Side-chain replacements in a minibinder against a DUF721 domain-containing protein

Target, a DUF721 domain-containing protein from Nitrososphaerota: MSDLKVEILLPLYYNQDQSGKRKEVEGSKFTEIFDDLMDRFGGCTVDDTPLLGGWVDPKTKDRISDTNTTYWAVCKKTKKNMEFLHKLKKVLKKRFEQEDIMMYFVTITRI

Starting binder, 73 residues: SRRLRLRGDITTEQEGDAQIVRFRFRDDDGEPRHAIYRYRAGQLELLATNAPPEDMAQIRWWALILGRMFAPR

The target site combined a hydrophobic patch (L12, F30, F34, Y71) with acidic residues (E24, D35, D36, D39, D48). The binder's second helix lay across the patch, its first helix presented arginines to target D35, D36 and D39, and its first strand met the backbone of target G27 and S28. All structures and changes in binding were predicted computationally, and none was confirmed by measurement. Each round began from the best design so far, and replacements were carried forward only where stated.

Round 1. L6→N + I65→V altered both binder helices. L6 had rested against target T31 and hydrogen-bonded to it through the backbone, while I65 had contacted target D48. Per the model, the pair probably lowered affinity. N6 held no stable contact, V65 only grazed target V46 and D48, and binder R3 lost its contacts with target D35 and M38. Losing the leucine may have loosened the first helix, although this round did not separate the replacements.

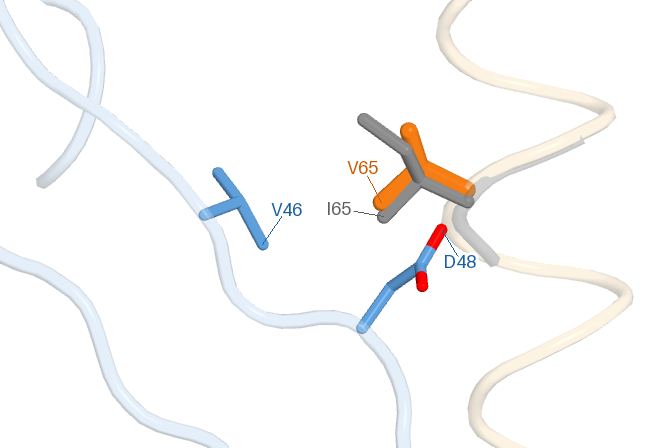
I65→V beside target V46 and D48, with the old side chain gray, the new one orange and target residues blue. Only one of the repeated predictions is pictured each time, with dashes for its possible hydrogen bonds; the text counts only contacts that most of the models share.

Round 2. L66→A shortened a second-helix residue that had packed against target G27 and F30. The variant was predicted to lose a great deal of affinity. No reliable bound arrangement emerged. The leucine probably filled space beside the glycine that alanine was too small to occupy.

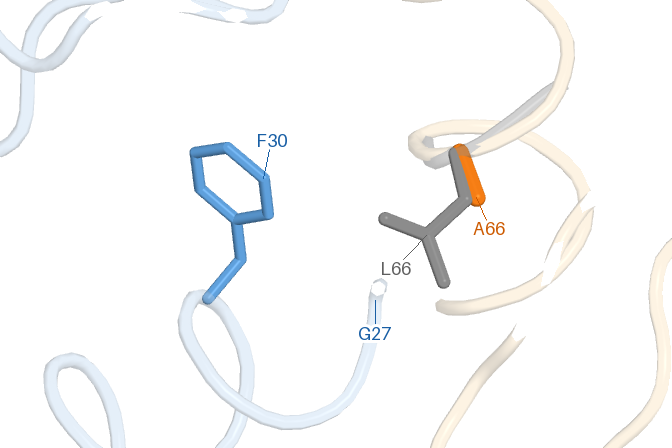
L66→A, superimposed on the earlier design's pose, with target G27 and F30.

Round 3. L66→G + F70→A changed the same leucine and the phenylalanine one turn along, which had contacted target L12, Y13, E24 and F30. In the model, the variant performed far worse than the best design so far. It could not be placed on the target with confidence, plausibly because so much hydrophobic surface was gone. The share due to F70→A was not isolated.

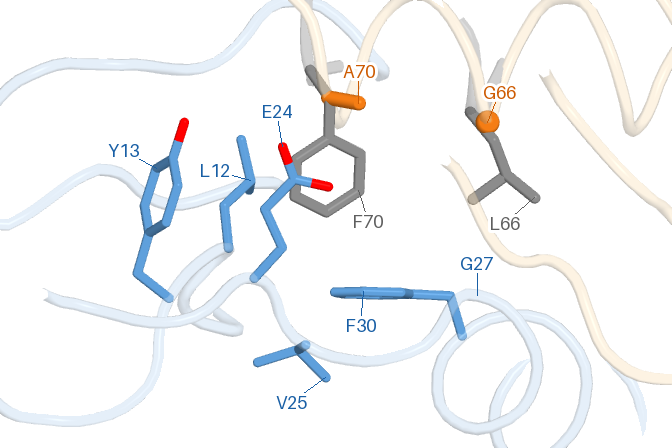
L66→G + F70→A, superimposed on the earlier design's pose, with target L12, Y13, E24, G27 and F30.

Round 4. Q19→R replaced a second-strand glutamine that had only brushed target E24. It was computed to be favorable for binding and was carried forward. R19 formed a salt bridge with E24, and binder M69 gained contact with target T69. The longer, positively charged side chain probably turned a marginal contact into a useful ion pair.

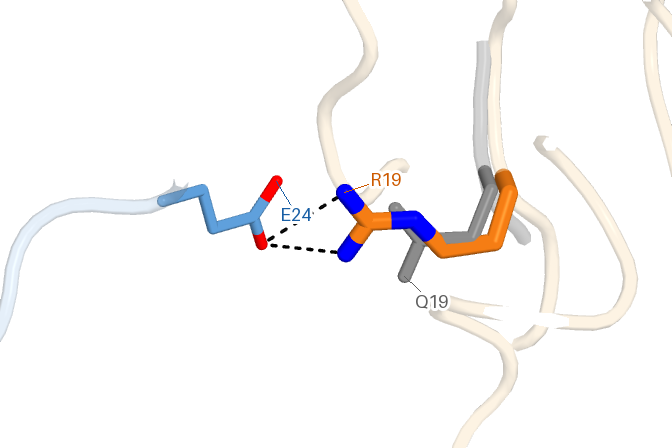
Q19→R beside target E24.

Round 5. I65→V, now alone, trimmed the isoleucine lying against target D48. Per the model, it probably left affinity about the same, and I65 was retained. V65 made only glancing contact with target V46 and D48. The extra methyl group of isoleucine thus seemed to matter little, which pointed to L6→N as the likelier cause of the loss in round 1.

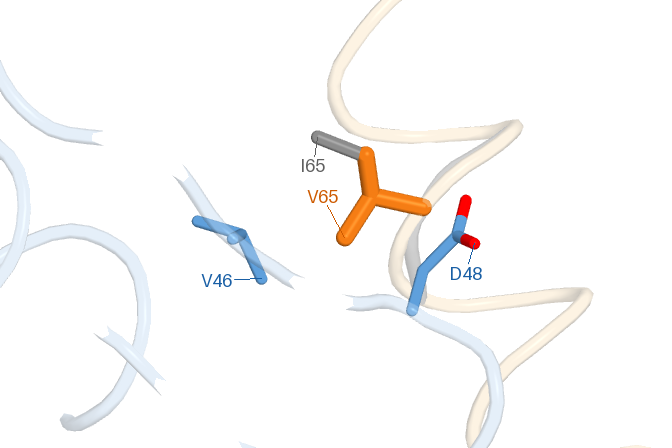
I65→V beside target V46 and D48.

Round 6. T12→D + R73→G changed a first-strand threonine hydrogen-bonded to target E24 and the terminal arginine, which had skimmed target P50. The variant lost predicted affinity. D12 scarcely reached E24, G73 had no lasting contact, and binder I10 lost its backbone hydrogen bonds to target G27 and S28. Repulsion between D12 and E24 may have displaced the strand, though R73→G could also have contributed.

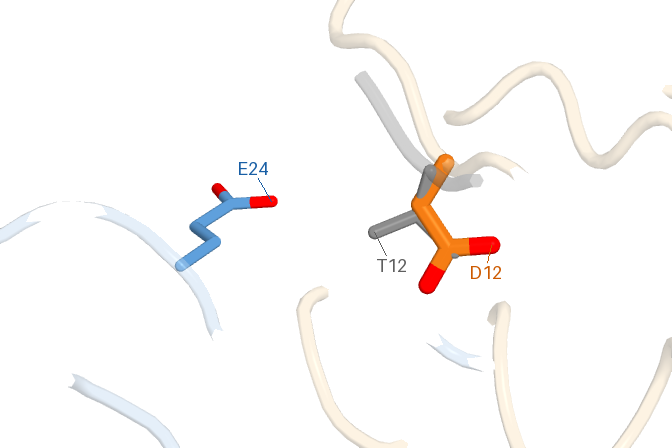
T12→D beside target E24.

Round 7. F70→L replaced the second-helix ring that at this stage lay against target L12, E24 and F30. The variant was predicted to perform far worse than the best design so far. L70 still contacted L12 and E24 but no longer reached F30. Hydrophobicity alone appeared insufficient here, with the ring probably supplying both reach and aromatic packing.

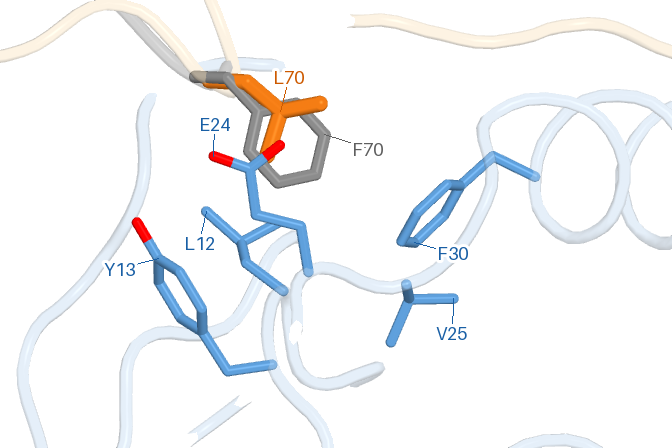
F70→L among target L12, Y13, E24, V25 and F30.

Round 8. F70→M + R73→E exchanged the same ring for a flexible chain and reversed the charge of the side chain near target P50. The combination was modelled as unfavorable for binding. M70 kept target L12 and E24 but missed F30, while E73 settled against target L52. The missing F30 contact echoed round 7 and was a likely cause, although neither replacement was tested alone.

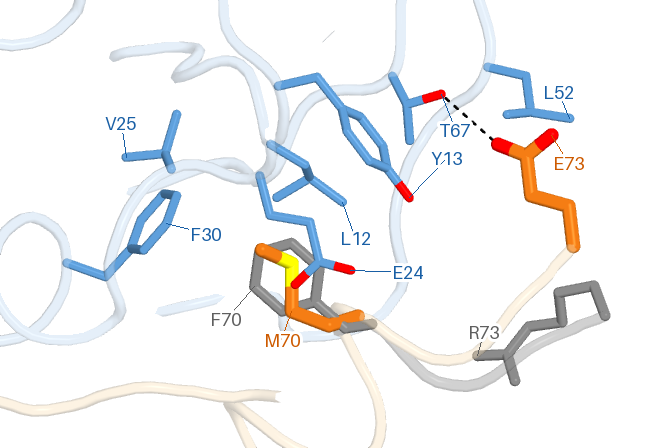
F70→M + R73→E with target L12, E24, F30 and L52.

Round 9. W62→V removed a second-helix tryptophan that had covered target F30, T31 and F34. Per the model, it probably lowered affinity sharply. V62 reached only T31. Binder R3 also lost target D35 and M38, and binder L6 lost its backbone hydrogen bond to T31. The indole therefore seemed both to bury the target's phenylalanines and to help position the first helix.

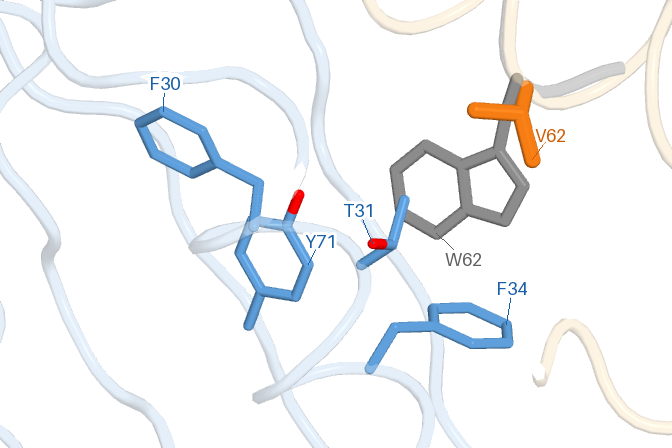
W62→V with target F30, T31, F34 and Y71.

Round 10. R3→Q + L64→N changed a first-helix arginine that had formed salt bridges with target D35 and D39 and touched M38, along with a second-helix leucine lacking any stable target contact. The variant lost affinity in the prediction. Q3 kept M38 and hydrogen-bonded to D35, while N64 stayed off the target. The lost ion pairs were a plausible cause, but asparagine may also have destabilized the helix.

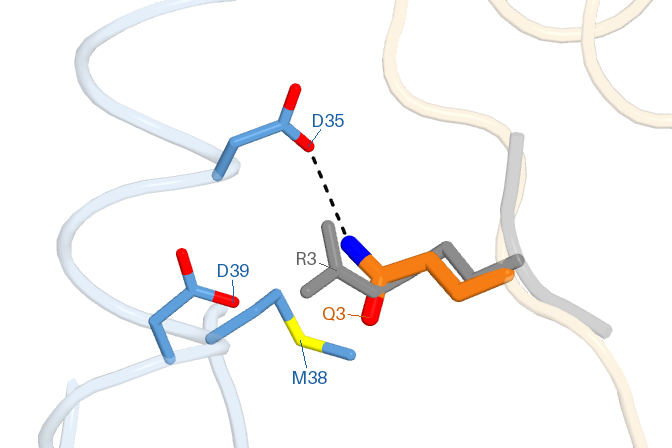
R3→Q with target D35, M38 and D39.

Round 11. I10→V + M69→L made two conservative changes. I10, in the first strand, had paired its backbone with target G27 and S28 and packed against them and T31; M69, in the second helix, had contacted target L12, F30, D48 and T69. The variant was computed to perform better than the best design so far, and both replacements were carried forward. V10 preserved the contacts of isoleucine, whereas L69 exchanged F30 for target P50. The less flexible leucine may have fitted this spot better, but the gain could not be assigned to either replacement.

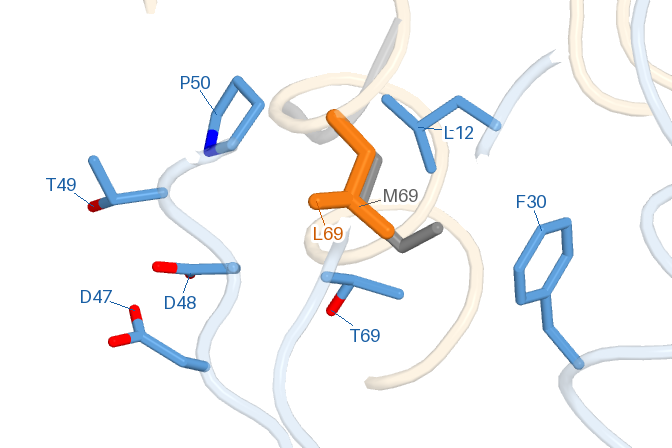
M69→L among target L12, F30, D48, P50 and T69.

Round 12. L69→H put a polar ring where leucine had met target L12, D48, P50 and T69. It was predicted to be unfavorable for binding. H69 gained a hydrogen bond to target Y71 but lost P50, and binder V10 drew away from target T31. The new bond probably did not repay the cost of burying a polar group and giving up nonpolar packing.

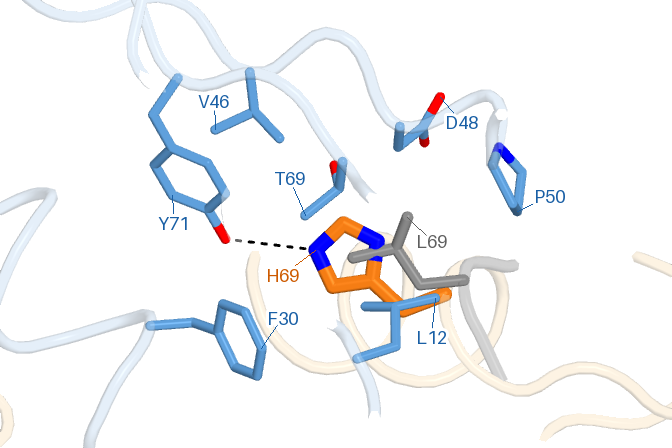
L69→H among target L12, D48, P50, T69 and Y71.

Round 13. I65→H introduced the same ring one helical turn earlier, where isoleucine had leaned on target D48. Per the model, it probably reduced affinity greatly. H65 contacted target V46 and D48 and hydrogen-bonded to Y71, but binder W61 shifted from target F34 to V46, and binder L69 lost D48. Since valine had been tolerated, the polar ring seemed to gain its contacts at the expense of its neighbors.

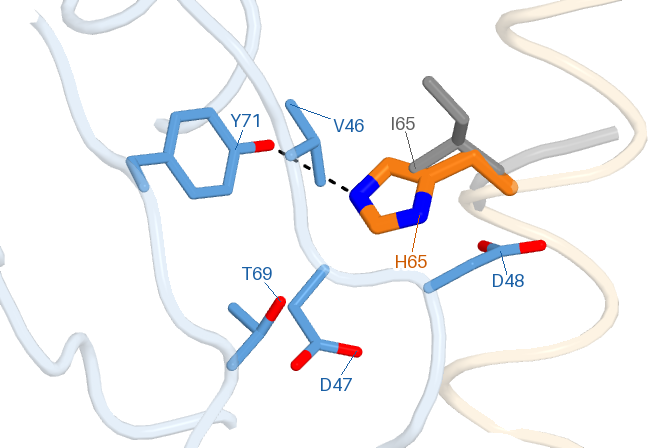
I65→H with target V46, D48 and Y71.

Round 14. V10→N changed the strand residue lying against target G27, S28 and T31. The variant was expected to lose affinity. N10 kept the backbone hydrogen bonds to G27 and S28, but its packing against T31 gave way to a hydrogen bond. A nonpolar, β-branched residue probably suited this position better, being easier to desolvate and more inclined to form a strand.

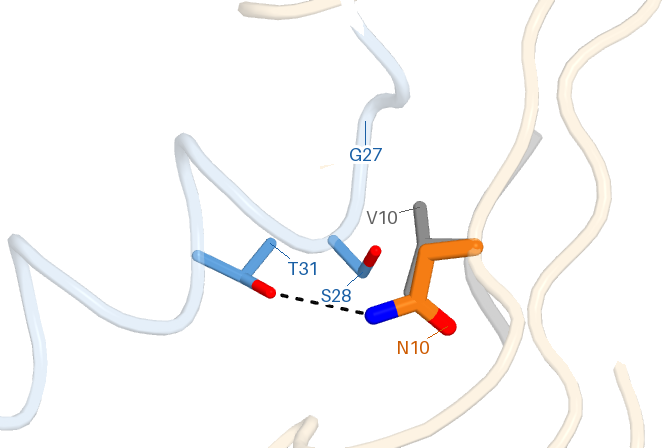
V10→N with target G27, S28 and T31.

Round 15. F70→L was repeated with V10 and L69 now in place, the ring having still contacted target L12, E24 and F30. In the model, the variant performed far worse than the best design so far. L70 retained only L12, reinforcing the inference that leucine could not span this part of the site.

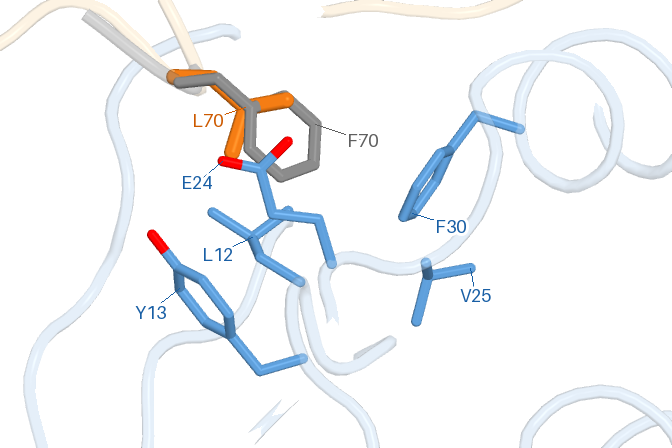
F70→L among target L12, Y13, E24, V25 and F30.

Round 16. R3→H + I65→R replaced the arginine engaging target D35, M38 and D39 and the isoleucine beside target D48. The pair was computed to be strongly unfavorable for binding. No dependable complex was obtained, so contacts could not explain the result. Weaker charge pairing at position 3 and crowding at position 65 were both possible.

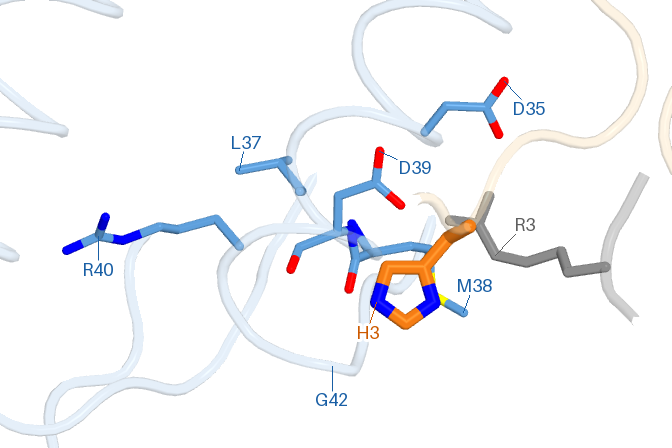
R3→H, superimposed on the earlier design's pose, with target D35, M38 and D39.

Round 17. W62→Y substituted another aromatic residue for the tryptophan over target F30, T31 and F34. Per the model, it probably lowered affinity by a wide margin. Y62 kept T31 and F34 and hydrogen-bonded to target D35, but lost F30. Binder L6 and V10 also stopped packing against T31, and binder I65 left target D48. Together with round 9, this suggested that the breadth of the indole was needed.

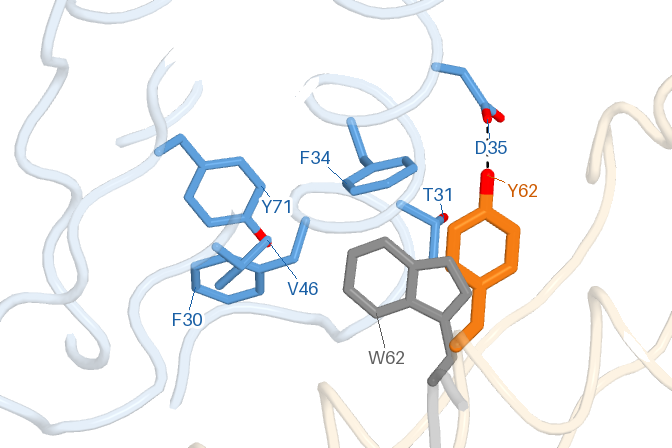
W62→Y with target F30, T31, F34 and D35.

Round 18. R5→V removed a first-helix arginine that had rested on target D35 and formed a salt bridge with D39. The variant gained predicted affinity, and the replacement was carried forward. V5 made no persistent target contact. Binder R3 gained packing against D39 while leaving target M38, and binder L6 packed against target F34 and D35 while losing a backbone hydrogen bond to D35. The benefit was probably indirect, with the helix settling differently once R3 and R5 no longer shared D39.

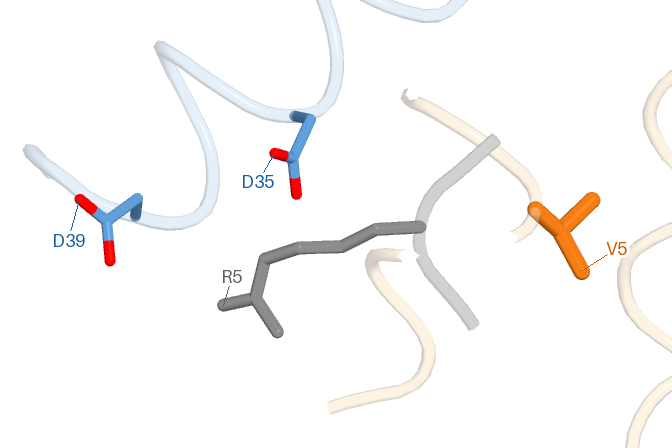
R5→V beside target D35 and D39.

Round 19. R3→A + V10→G truncated the arginine paired with target D35 and D39 and the valine against target G27 and S28. The variant was predicted to perform far worse than the best design so far. A3 hardly reached D35, and G10 kept its backbone hydrogen bonds but lost its packing. Missing salt bridges and a more flexible strand could each have contributed.

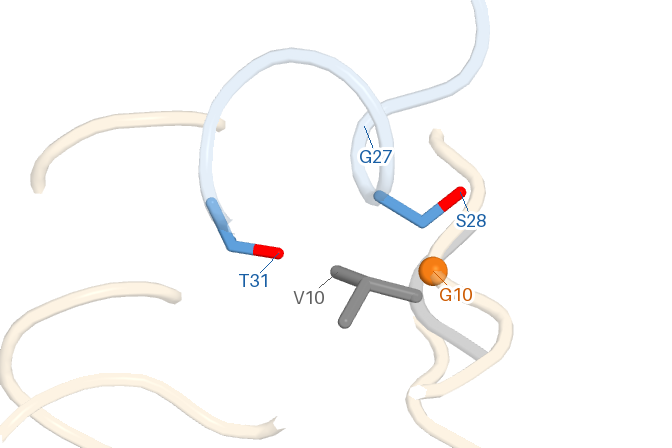
V10→G with target G27, S28 and T31.

The best design overall came from round 18 and carried R5→V + I10→V + Q19→R + M69→L. It was predicted to bind far better than the starting binder, and its interface was modelled with confidence.

Final binder: SRRLVLRGDVTTEQEGDARIVRFRFRDDDGEPRHAIYRYRAGQLELLATNAPPEDMAQIRWWALILGRLFAPR

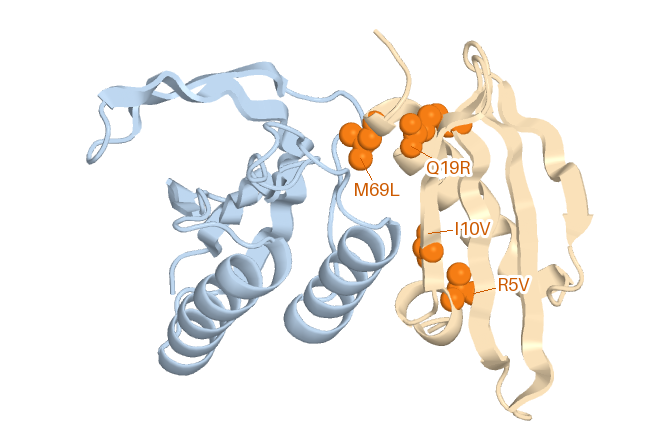
The whole final complex, with the target pale blue, the binder pale orange and side chains that differ from the start as orange spheres.

The predictions favored a binder that covered target F30 and its surroundings with large hydrophobic side chains from the second helix: tryptophan at 62, leucine at 66 and phenylalanine at 70. Every variant altering one of these fared worse, usually by a large margin, even with replacements as mild as W62→Y or F70→L. Beside them, binder position 65 suited isoleucine or valine, and position 69 suited a nonpolar chain, with leucine in the best design. Binder W61 against target F34 and R68 paired with target D48 completed this face but were never varied.

Around that core, the predictions favored arginine at binder position 19 for target E24 and a β-branched nonpolar residue at 10, where the backbone paired with target G27 and S28. Arginine at 3, for target D35 and D39, and leucine at 6 also appeared useful, though they were changed only in combination, and binder R7 bridged target D35 and D36 without being tested. Not every salt bridge helped, since valine was preferred to arginine at 5. The predictions argued against shrinking the hydrophobic core, against trading nonpolar side chains for hydrogen-bonding ones at 10, 65 or 69 and, more tentatively, against placing an acidic residue beside target E24.